# Engineering an antibody Fv against a Pseudomonas DUF7079 protein

A tryptophan in a loop, flanked by valine and serine, marks the binding site on this DUF7079 domain-containing protein from an unclassified Pseudomonas. The site also takes in an acidic loop and several helical segments.

Target sequence: MIDRERLWLDIAELWLDTEQDEAALRHLAAVLRASGLSREELNAIYLFEVAPLVWPNCWSVAGVWSGFEPSWLIAQCRRNQQRGGWHRLKCRLLRWPMTYANREDWQRVMHML

Starting Fv: VH: EVQLVQSGAEVKKPGASVKVSCKASGYTFTSNFMYWVRQAPGQGLEWIGEIRLPILVTNFNEKFKSRATLTVDTSTSTAYLELSSLRSEDTAVYYCARQYPMRYWGQGTLVTVSS VL: DIQMTQSPSSLSASVGDRVTITCKASQNIYYYAAWFQQKPGKAPKGLIRSAEALRSGVPSRFSGSGSGTDFTLTISSLQPEDFATYYCQQNARSPWTFGQGTKVEIK

The predicted pose of the binder on its target:
């Protein structure tokens, strides 16, 4: 069983550099499959927990990192996991700008499950 | 095909500056970060820093921060590393690299610093 | 800075041998380890990212494992073209740092 912290770290890598090779996507799919979570839960982690934290890394107006500091990423994703409906509404409204850079890659990964 | 083609070898005196170019092709230049690494003769690899496109934010190894400048020219798809106040210890092959965390590398540029 | 310590510094092996190279980080880097191959006179190339994710075009005889501070690169059946120096690298914290390298020589 892959724990949620591993999922946060691996999903966040989609925002570090917008070009992913096919082997990286297959590896991500294997990690997600090993979690035992439904596609609905995995999509929720992607959209509500990881994307709202890291999406500025792909846009010109935000601060960027060569890599996300892992303990910080884990702590912030845990906070996002605990946020309520207002946060989720915000994420739905901002879905496109938050996920634009890797939504195609994410969809490919979801089809590999 | 992704290619990173770097400028030719350079010989410099201590105290001078060097500017190494890295011309990219075969991908959307503004969709990737450009990384810079060096390798002294017979030695291992040392990360210098990165420039993130398209926002042009840089992040440096603190060792080089005061002397290194990373720039890009998007019209020519070329990244540049400039290193100032050169010392003999800066003699190395300088590489550009792309795709997190440095999948593709340029051919390298030998910079020799000698009096 | 996070130190990456490789072991061994060099090794000799025959074609077909299983080769194992280890890398130890001075502090927890989670899964943020990568492996690179460098042949003499050539630029490095990336083999593995995220401790275990093989890059496209890399032969399946290469594998990576580990998490936290201890990481391993394995070549299951060494081939003549695998003669090279191998580097581990951490990308959890700036500055990104490399191991000192492991030279693999074929007997």
């Amino acid at each position: 069983m892959i724990d949620r912290e591993r999922l946060w770290l691996d999903i966040a890598e989609l925002w570090l550099d917008t070009e992913q090779d096919e082997a990286a996507l297959r590896h991500l799919a294997a990690v997600l499959r090993a979690s035992g979570l439904s596609r609905e839960e995995l999509n929720a982690i992607y959209l509500f927990e990881v994307a709202p934290l890291v999406w500025p890394n792909c846009w010109s107006v935000a601060g960027v990192w060569s890599g996300f500091e892992p303990s910080w990423l884990i702590a912030q994703c845990r906070r996002n996991q605990q946020r309520g409906g207002w946060h989720r509404l915000k994420c739905r409204l901002l879905r496109w700008p938050m996920t634009y850079a890797n939504r195609e890659d994410w969809q490919r990964v979801m089809h590999m499950l | 095909e992704v290619q990173l083609v770097q400028s030719g070898a350079e010989v410099k005196k201590p105290g001078a500056s060097v500017k190494v170019s890295c011309k990219a092709s075969g991908y959307t230049f503004t969709s990737n970060f450009m990384y810079w690494v060096r390798q002294a003769p017979g030695q291992g690899l040392e990360w210098i820093g990165e420039i993130r496109l398209p926002i042009l934010v840089t992040n440096f190894n603190e060792k080089f921060k005061s002397r290194a400048t990373l720039t890009v020219d998007t019209s020519t798809s070329t990244a540049y590393l400039e290193l100032s106040s050169l010392r003999s210890e800066d003699t190395a092959v300088y590489y550009c690299a792309r795709q997190y965390p440095m999948r593709y590398w340029g051919q390298g540029t030998l910079v020799t610093v000698s009096s | 800075d996070i130190q990456m310590t490789q072991s061994p510094s060099s090794l000799s092996a025959s074609v077909g041998d299983r080769v194992t190279i280890t890398c130890k980080a001075s502090q927890n880097i989670y899964y943020y380890a990568a492996w690179f191959q460098q042949k003499p006179g050539k630029a490095p190339k990336g083999l593995i990212r995220s401790a275990e994710a093989l890059r496209s075009g890399v032969p399946s005889r290469f594998s990576g494992s580990g998490s936290g501070t201890d990481f391993t690169l394995t070549i299951s059946s060494l081939q003549p073209e695998d003669f090279a120096t191998y580097y581990c690298q951490q990308n959890a914290r700036s500055p990104w740092t490399f191991g000192q390298g492991t030279k693999v020589e074929i007997k």

All structures and effects on binding described here come from computation, not experiment. The prefixes H: and L: mark the antibody's heavy and light chains, and unprefixed residues belong to the target. Numbering is sequential along each chain. Each variant is compared with the parent sequence, the best design so far.

## H:Ser31Thr and L:Tyr30Phe

This change is predicted to hurt binding. In the parent sequence, H:Ser31 makes a backbone hydrogen bond to Thr18, and L:Tyr30 lies against hydrophobic Leu9, Pro70 and Ile74. The variant cannot be placed reliably, so contacts do not explain the loss.

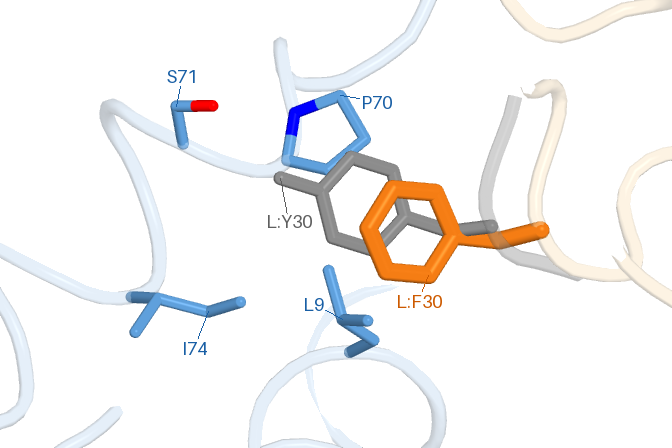
L:Tyr30Phe, with the old side chain gray, the new one orange, and target residues Leu9, Pro70, Ser71 and Ile74 blue. Throughout, dashed lines are the polar contacts of just the one model drawn; a bond that most other predictions lack is treated as absent in the text.

## H:Ser31Asn, L:Tyr30Phe and L:Leu54Ile

Assessed computationally, this variant performs like the parent sequence and is not kept. H:Asn31 preserves the backbone bond to Thr18, and L:Ile54, like leucine, only grazes Ala23. The pose shifts, and L:Phe30, lacking the hydroxyl, exchanges Leu9 and Ile74 for Glu69 while retaining Pro70. Gains and losses elsewhere may cancel.

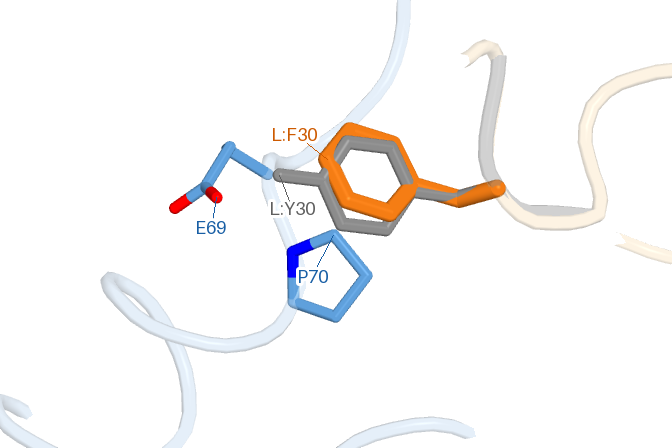
L:Tyr30Phe beside Glu69 and Pro70, with the old binder overlaid on the new pose.

## H:Arg103Ser

The mutant is expected to bind much as the parent sequence does, and arginine stays. Serine gives up the salt bridge to Asp21, and L:Ala92 loses contact with Pro70. The bridge apparently contributes little, perhaps because pairing charges costs them their hydration.

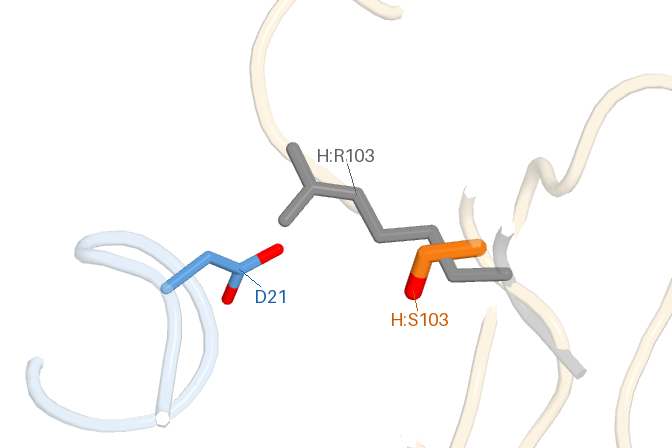
H:Arg103Ser beside Asp21.

## L:Tyr30Trp and L:Arg49Thr

If tested, this pair is predicted to come out behind the parent sequence. It enlarges the ring that meets Leu9, Pro70 and Ile74 and removes the framework arginine paired with Glu13. No dependable pose emerges, and either substitution could be responsible.

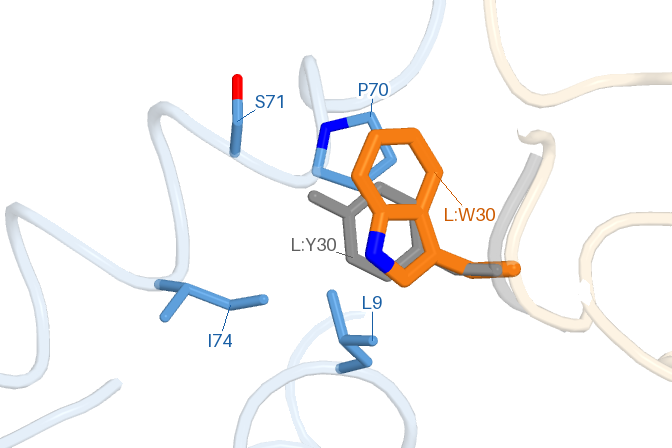
L:Tyr30Trp with Leu9, Pro70, Ser71 and Ile74.

## H:Arg52Lys, H:Tyr100Pro and L:Arg93Val

This change hurts predicted binding severely. In the parent sequence, H:Arg52 hydrogen-bonds to Asn57 and meets Val64 and Ser66, while L:Arg93 pairs with Glu69. H:Tyr100 rests against Glu13, Leu16 and Asp17, with a backbone bond to the last. Proline lacks an amide hydrogen and could distort CDR-H3, but the variant's pose is too uncertain to show a cause.

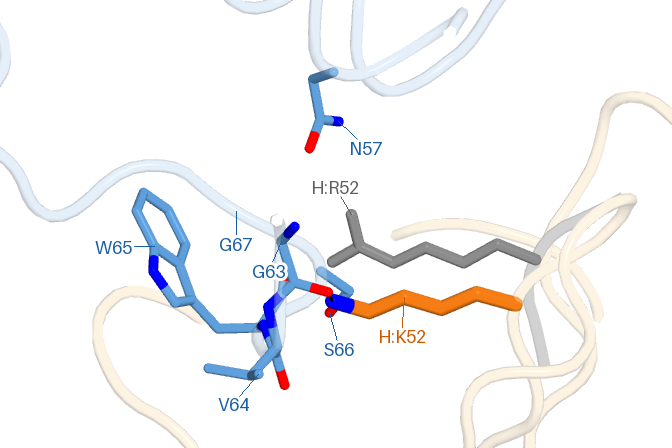
H:Arg52Lys with Asn57 and the loop from Gly63 to Gly67.

## L:Glu52Ile and L:Arg55Lys

With these CDR-L2 substitutions, the modelled binder roughly matches the parent sequence, which stands. L:Ile52 keeps contact with His27 but cannot form the salt bridge to Arg6, and L:Lys55 loses the bridge to Asp21. New packing between H:Phe33 and Ser66 may compensate.

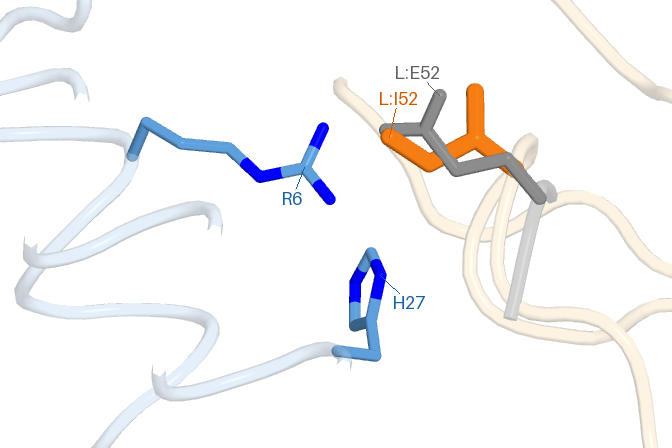
L:Glu52Ile with Arg6 and His27.

## H:Pro54Arg, L:Tyr32Arg and L:Ala53Gly

This mutant is expected to bind far more avidly than the parent sequence, and all three substitutions are carried forward. H:Arg54 forms a salt bridge to Asp17 where proline had no stable contact, and H:Arg52 now pairs with Asp17 too. L:Arg32 gives up tyrosine's contacts with Leu9 and Glu13, keeps Pro70, and hydrogen-bonds to the Phe68 backbone. L:Gly53 loses most of alanine's contact with His27.

Added positive charge plausibly suits this acidic surface, although no single substitution can be credited.

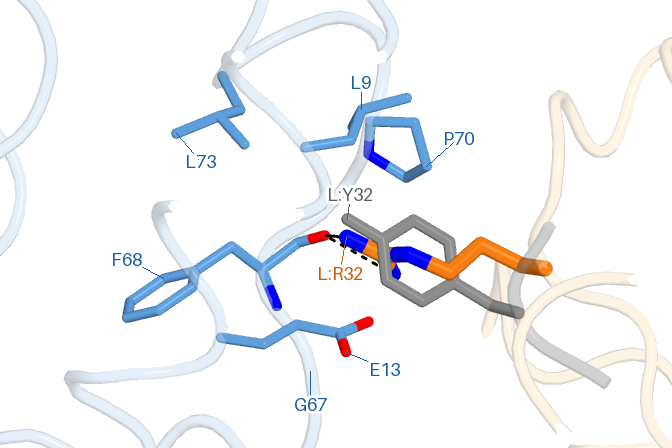
L:Tyr32Arg with Leu9, Glu13, Phe68 and Pro70.

## H:Val57Ile, L:Leu54Ile and L:Ala92Met

In a test, this variant would be expected to trail the new parent sequence. H:Ile57 meets Trp65 instead of Val64, L:Ile54 remains at the fringe near Ala23, and L:Met92 touches Pro70 as alanine does. Added bulk may be unwelcome, but the contacts show no clear cause.

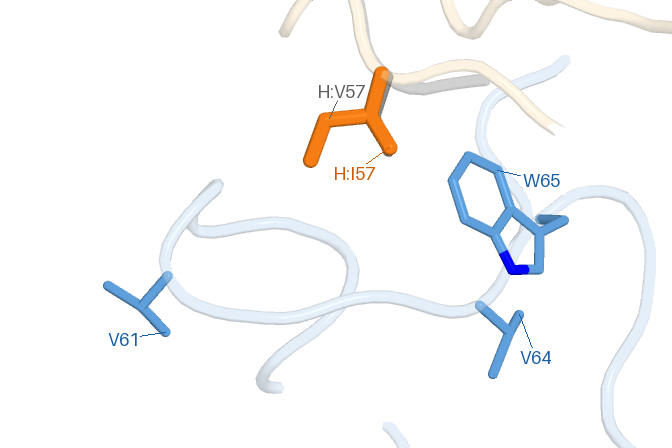
H:Val57Ile with Val61, Val64 and Trp65.

## L:Ala92Phe

The change is predicted to hurt binding greatly. Phenylalanine in CDR-L3 still meets Pro70, but L:Tyr30 loses its contact with that proline. The H:Arg98 salt bridge to Glu19 and the L:Ser50 backbone bond to Arg6 also disappear. A large side chain here probably displaces other parts of the interface, a reading consistent with the methionine variant.

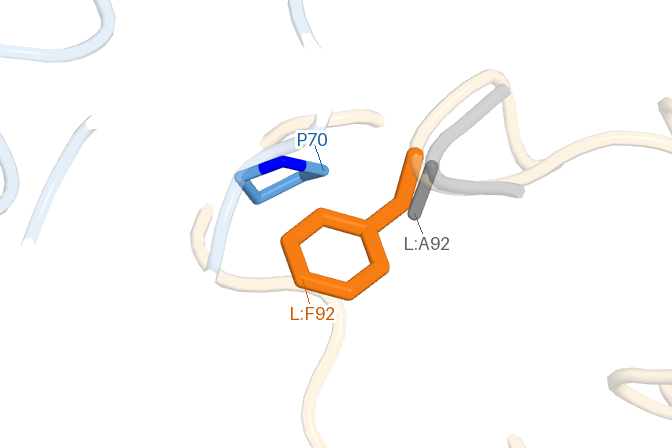
L:Ala92Phe beside Pro70.

## H:Thr28Tyr

On computed assessment, this binder performs like the parent sequence, and threonine stays. Either residue at this CDR-H1 position only brushes Glu19, so the larger ring seems to find nothing to engage.

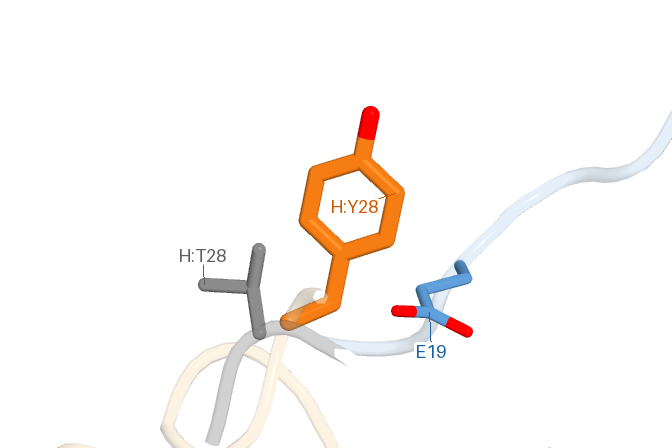
H:Thr28Tyr beside Glu19.

## H:Val57Ile, H:Tyr100Glu and L:Ser50Asp

This mutant is predicted to bind far less avidly than the parent sequence. There, H:Tyr100 now lies against Leu16, Thr18 and Ser66, with a backbone bond to Thr18, whereas glutamate scarcely reaches Thr18. L:Asp50 trades a backbone bond to Arg6 for a position near Asp10 and Glu13. H:Ile57 loses Val64, and H:Arg98 loses Glu19. Lost aromatic packing and repulsion between carboxylates are both likely contributors.

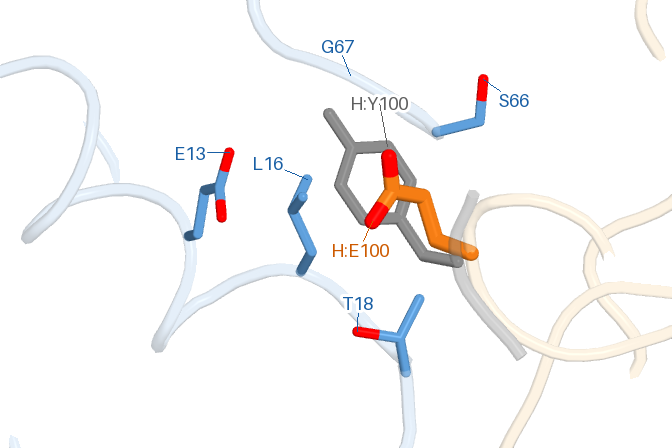
H:Tyr100Glu with Glu13, Leu16, Thr18 and Ser66.

## H:Gln99Ser and L:Ala51Ser

If tested, this pair is expected to come out ahead, and it becomes the parent sequence. H:Gln99 only skirts Thr18, Glu19 and Asp21, whereas the shorter serine hydrogen-bonds to Glu19. H:Asn32 also gains a backbone bond to Asp17. Neither L:Ala51 nor L:Ser51 makes a lasting target contact, but an indirect contribution cannot be excluded.

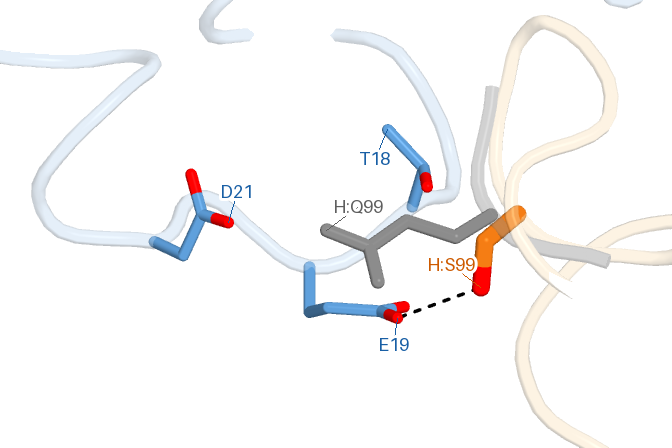
H:Gln99Ser with Thr18, Glu19 and Asp21.

## H:Phe33Met, H:Val57Pro and L:Tyr30Glu

This change hurts modelled binding. H:Phe33 contacts Asp17, Trp65 and Ser66, of which methionine keeps only Ser66. H:Pro57 grazes Gly63, replacing a valine that by now has no stable contact. L:Glu30 still lies on Leu9, Pro70 and Ile74 but brings its charge near Glu5. Repulsion, reduced packing and the loss of the H:Asn32 bond to Glu19 may all contribute.

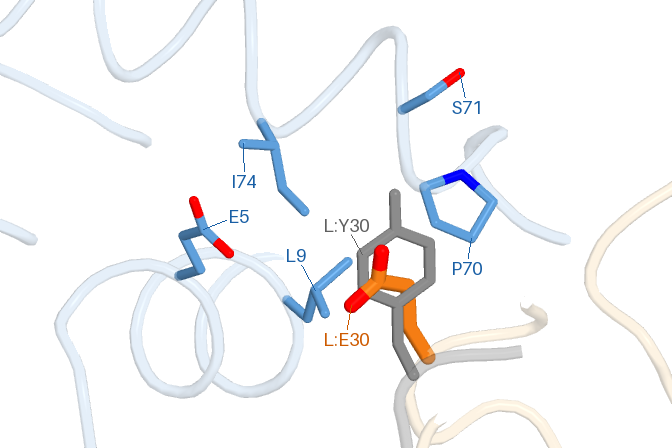
L:Tyr30Glu with Glu5, Leu9, Pro70 and Ile74.

## L:Glu52Asp

With this substitution, the binder is predicted to outperform the parent sequence, and aspartate is carried forward. It keeps the salt bridge to Arg6 and adds a hydrogen bond to His27. Nearby, L:Ser50 gains hydrogen bonds to Arg6 and Asp10, and L:Gly53 gains a backbone bond to His27. Removing one methylene group apparently lets CDR-L2 settle against the helices without sacrificing the charge pair.

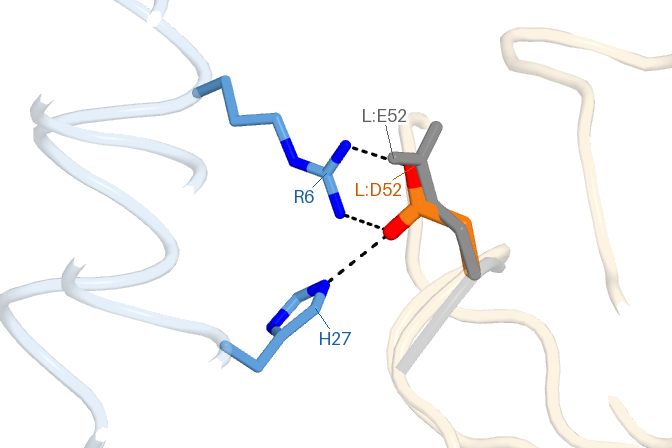
L:Glu52Asp with Arg6 and His27.

## L:Arg49Gln and L:Ser56Tyr

The mutant is expected to bind about as well as the parent sequence and is not adopted. L:Gln49 loses the salt bridge to Glu13, and L:Tyr56, like serine, hardly engages Asp21 or Ala23. L:Ser50 loses its new bonds, but H:Tyr100 now packs against Glu13 and hydrogen-bonds to it, which may offset the losses.

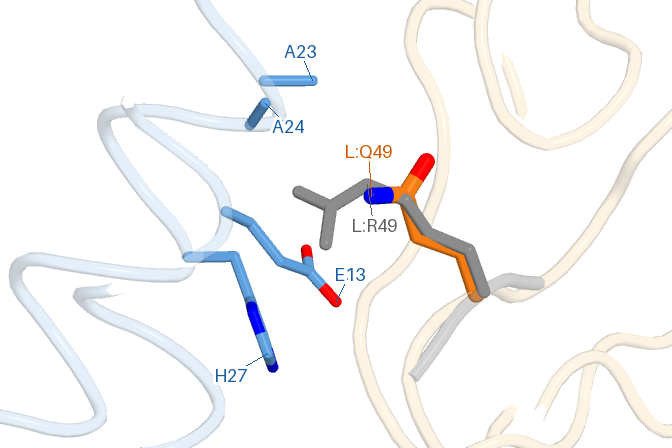
L:Arg49Gln with Glu13, Ala23, Ala24 and His27.

## H:Tyr100Asp, L:Tyr30Arg and L:Arg49Asn

If tested, this variant is predicted to fall far behind the parent sequence. It adopts a different pose, in which H:Asp100 leaves Leu16, Thr18 and Ser66 for Asp21 and Glu19, making a backbone bond to Glu19 but approaching its like charge. L:Arg30 abandons the hydrophobic patch to pair with Asp10 and Glu13, close to positive Arg6. L:Asn49 bonds to Asp21 instead of Glu13. The new polar contacts apparently cannot repay the lost packing and added repulsion.

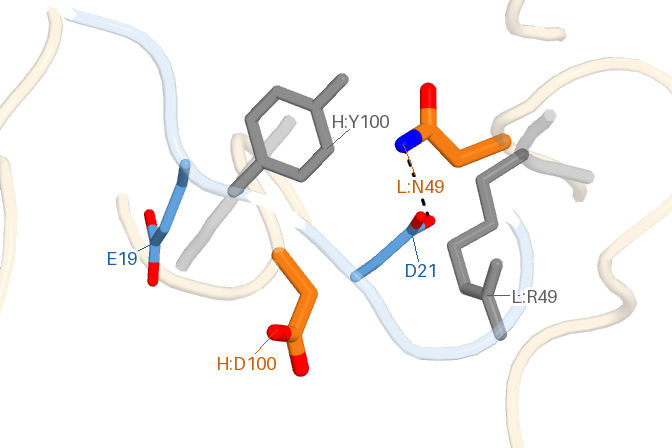
H:Tyr100Asp and L:Arg49Asn with Glu19 and Asp21, the old binder overlaid on the new pose.

## The resulting design

The best design combines H:Pro54Arg, H:Gln99Ser, L:Tyr32Arg, L:Ala51Ser, L:Glu52Asp and L:Ala53Gly. Its interface is modelled with confidence, and it is predicted to bind far better than the starting Fv.

Final sequence: VH: EVQLVQSGAEVKKPGASVKVSCKASGYTFTSNFMYWVRQAPGQGLEWIGEIRLRILVTNFNEKFKSRATLTVDTSTSTAYLELSSLRSEDTAVYYCARSYPMRYWGQGTLVTVSS VL: DIQMTQSPSSLSASVGDRVTITCKASQNIYYRAAWFQQKPGKAPKGLIRSSDGLRSGVPSRFSGSGSGTDFTLTISSLQPEDFATYYCQQNARSPWTFGQGTKVEIK

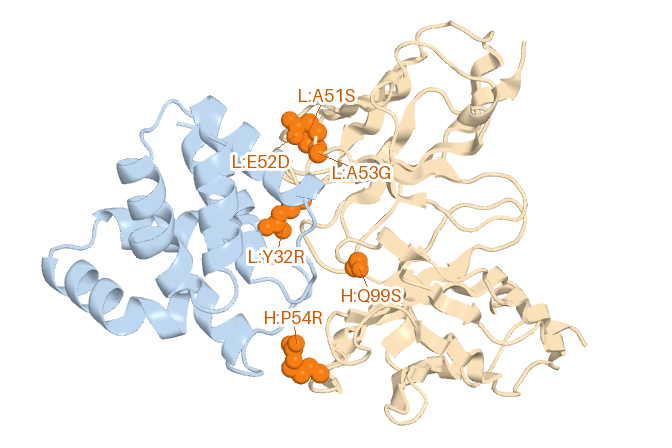
The final complex, with the target pale blue, the binder pale orange, and side chains that differ from the start as orange spheres.

Along the target's acidic loop, the predictions favor positive charges and hydrogen-bond donors: H:Arg52 at Asp17, and H:Asn32 and H:Ser99 at Glu19. Elsewhere, L:Arg32 bonds to the Phe68 backbone. H:Arg54 arrives with it, but its own salt bridge is not evident in the final model. At Arg6 and His27, the short acid L:Asp52 is preferred to glutamate, the only improvement traced to a single substitution.

The predictions also favor keeping aromatic rings: H:Tyr100 against Leu16, Thr18 and Ser66, H:Phe33 against Trp65, and L:Tyr30 against Leu9, Pro70 and Ile74. This evidence comes from combined substitutions. The salt bridges to Asp21 appear dispensable, and the one to Glu13 may be replaceable.

The clearest thing to avoid is bulk in place of L:Ala92. Variants that put acids in place of H:Tyr100, L:Tyr30 or L:Ser50, next to the target's own carboxylates, are also predicted to bind less well.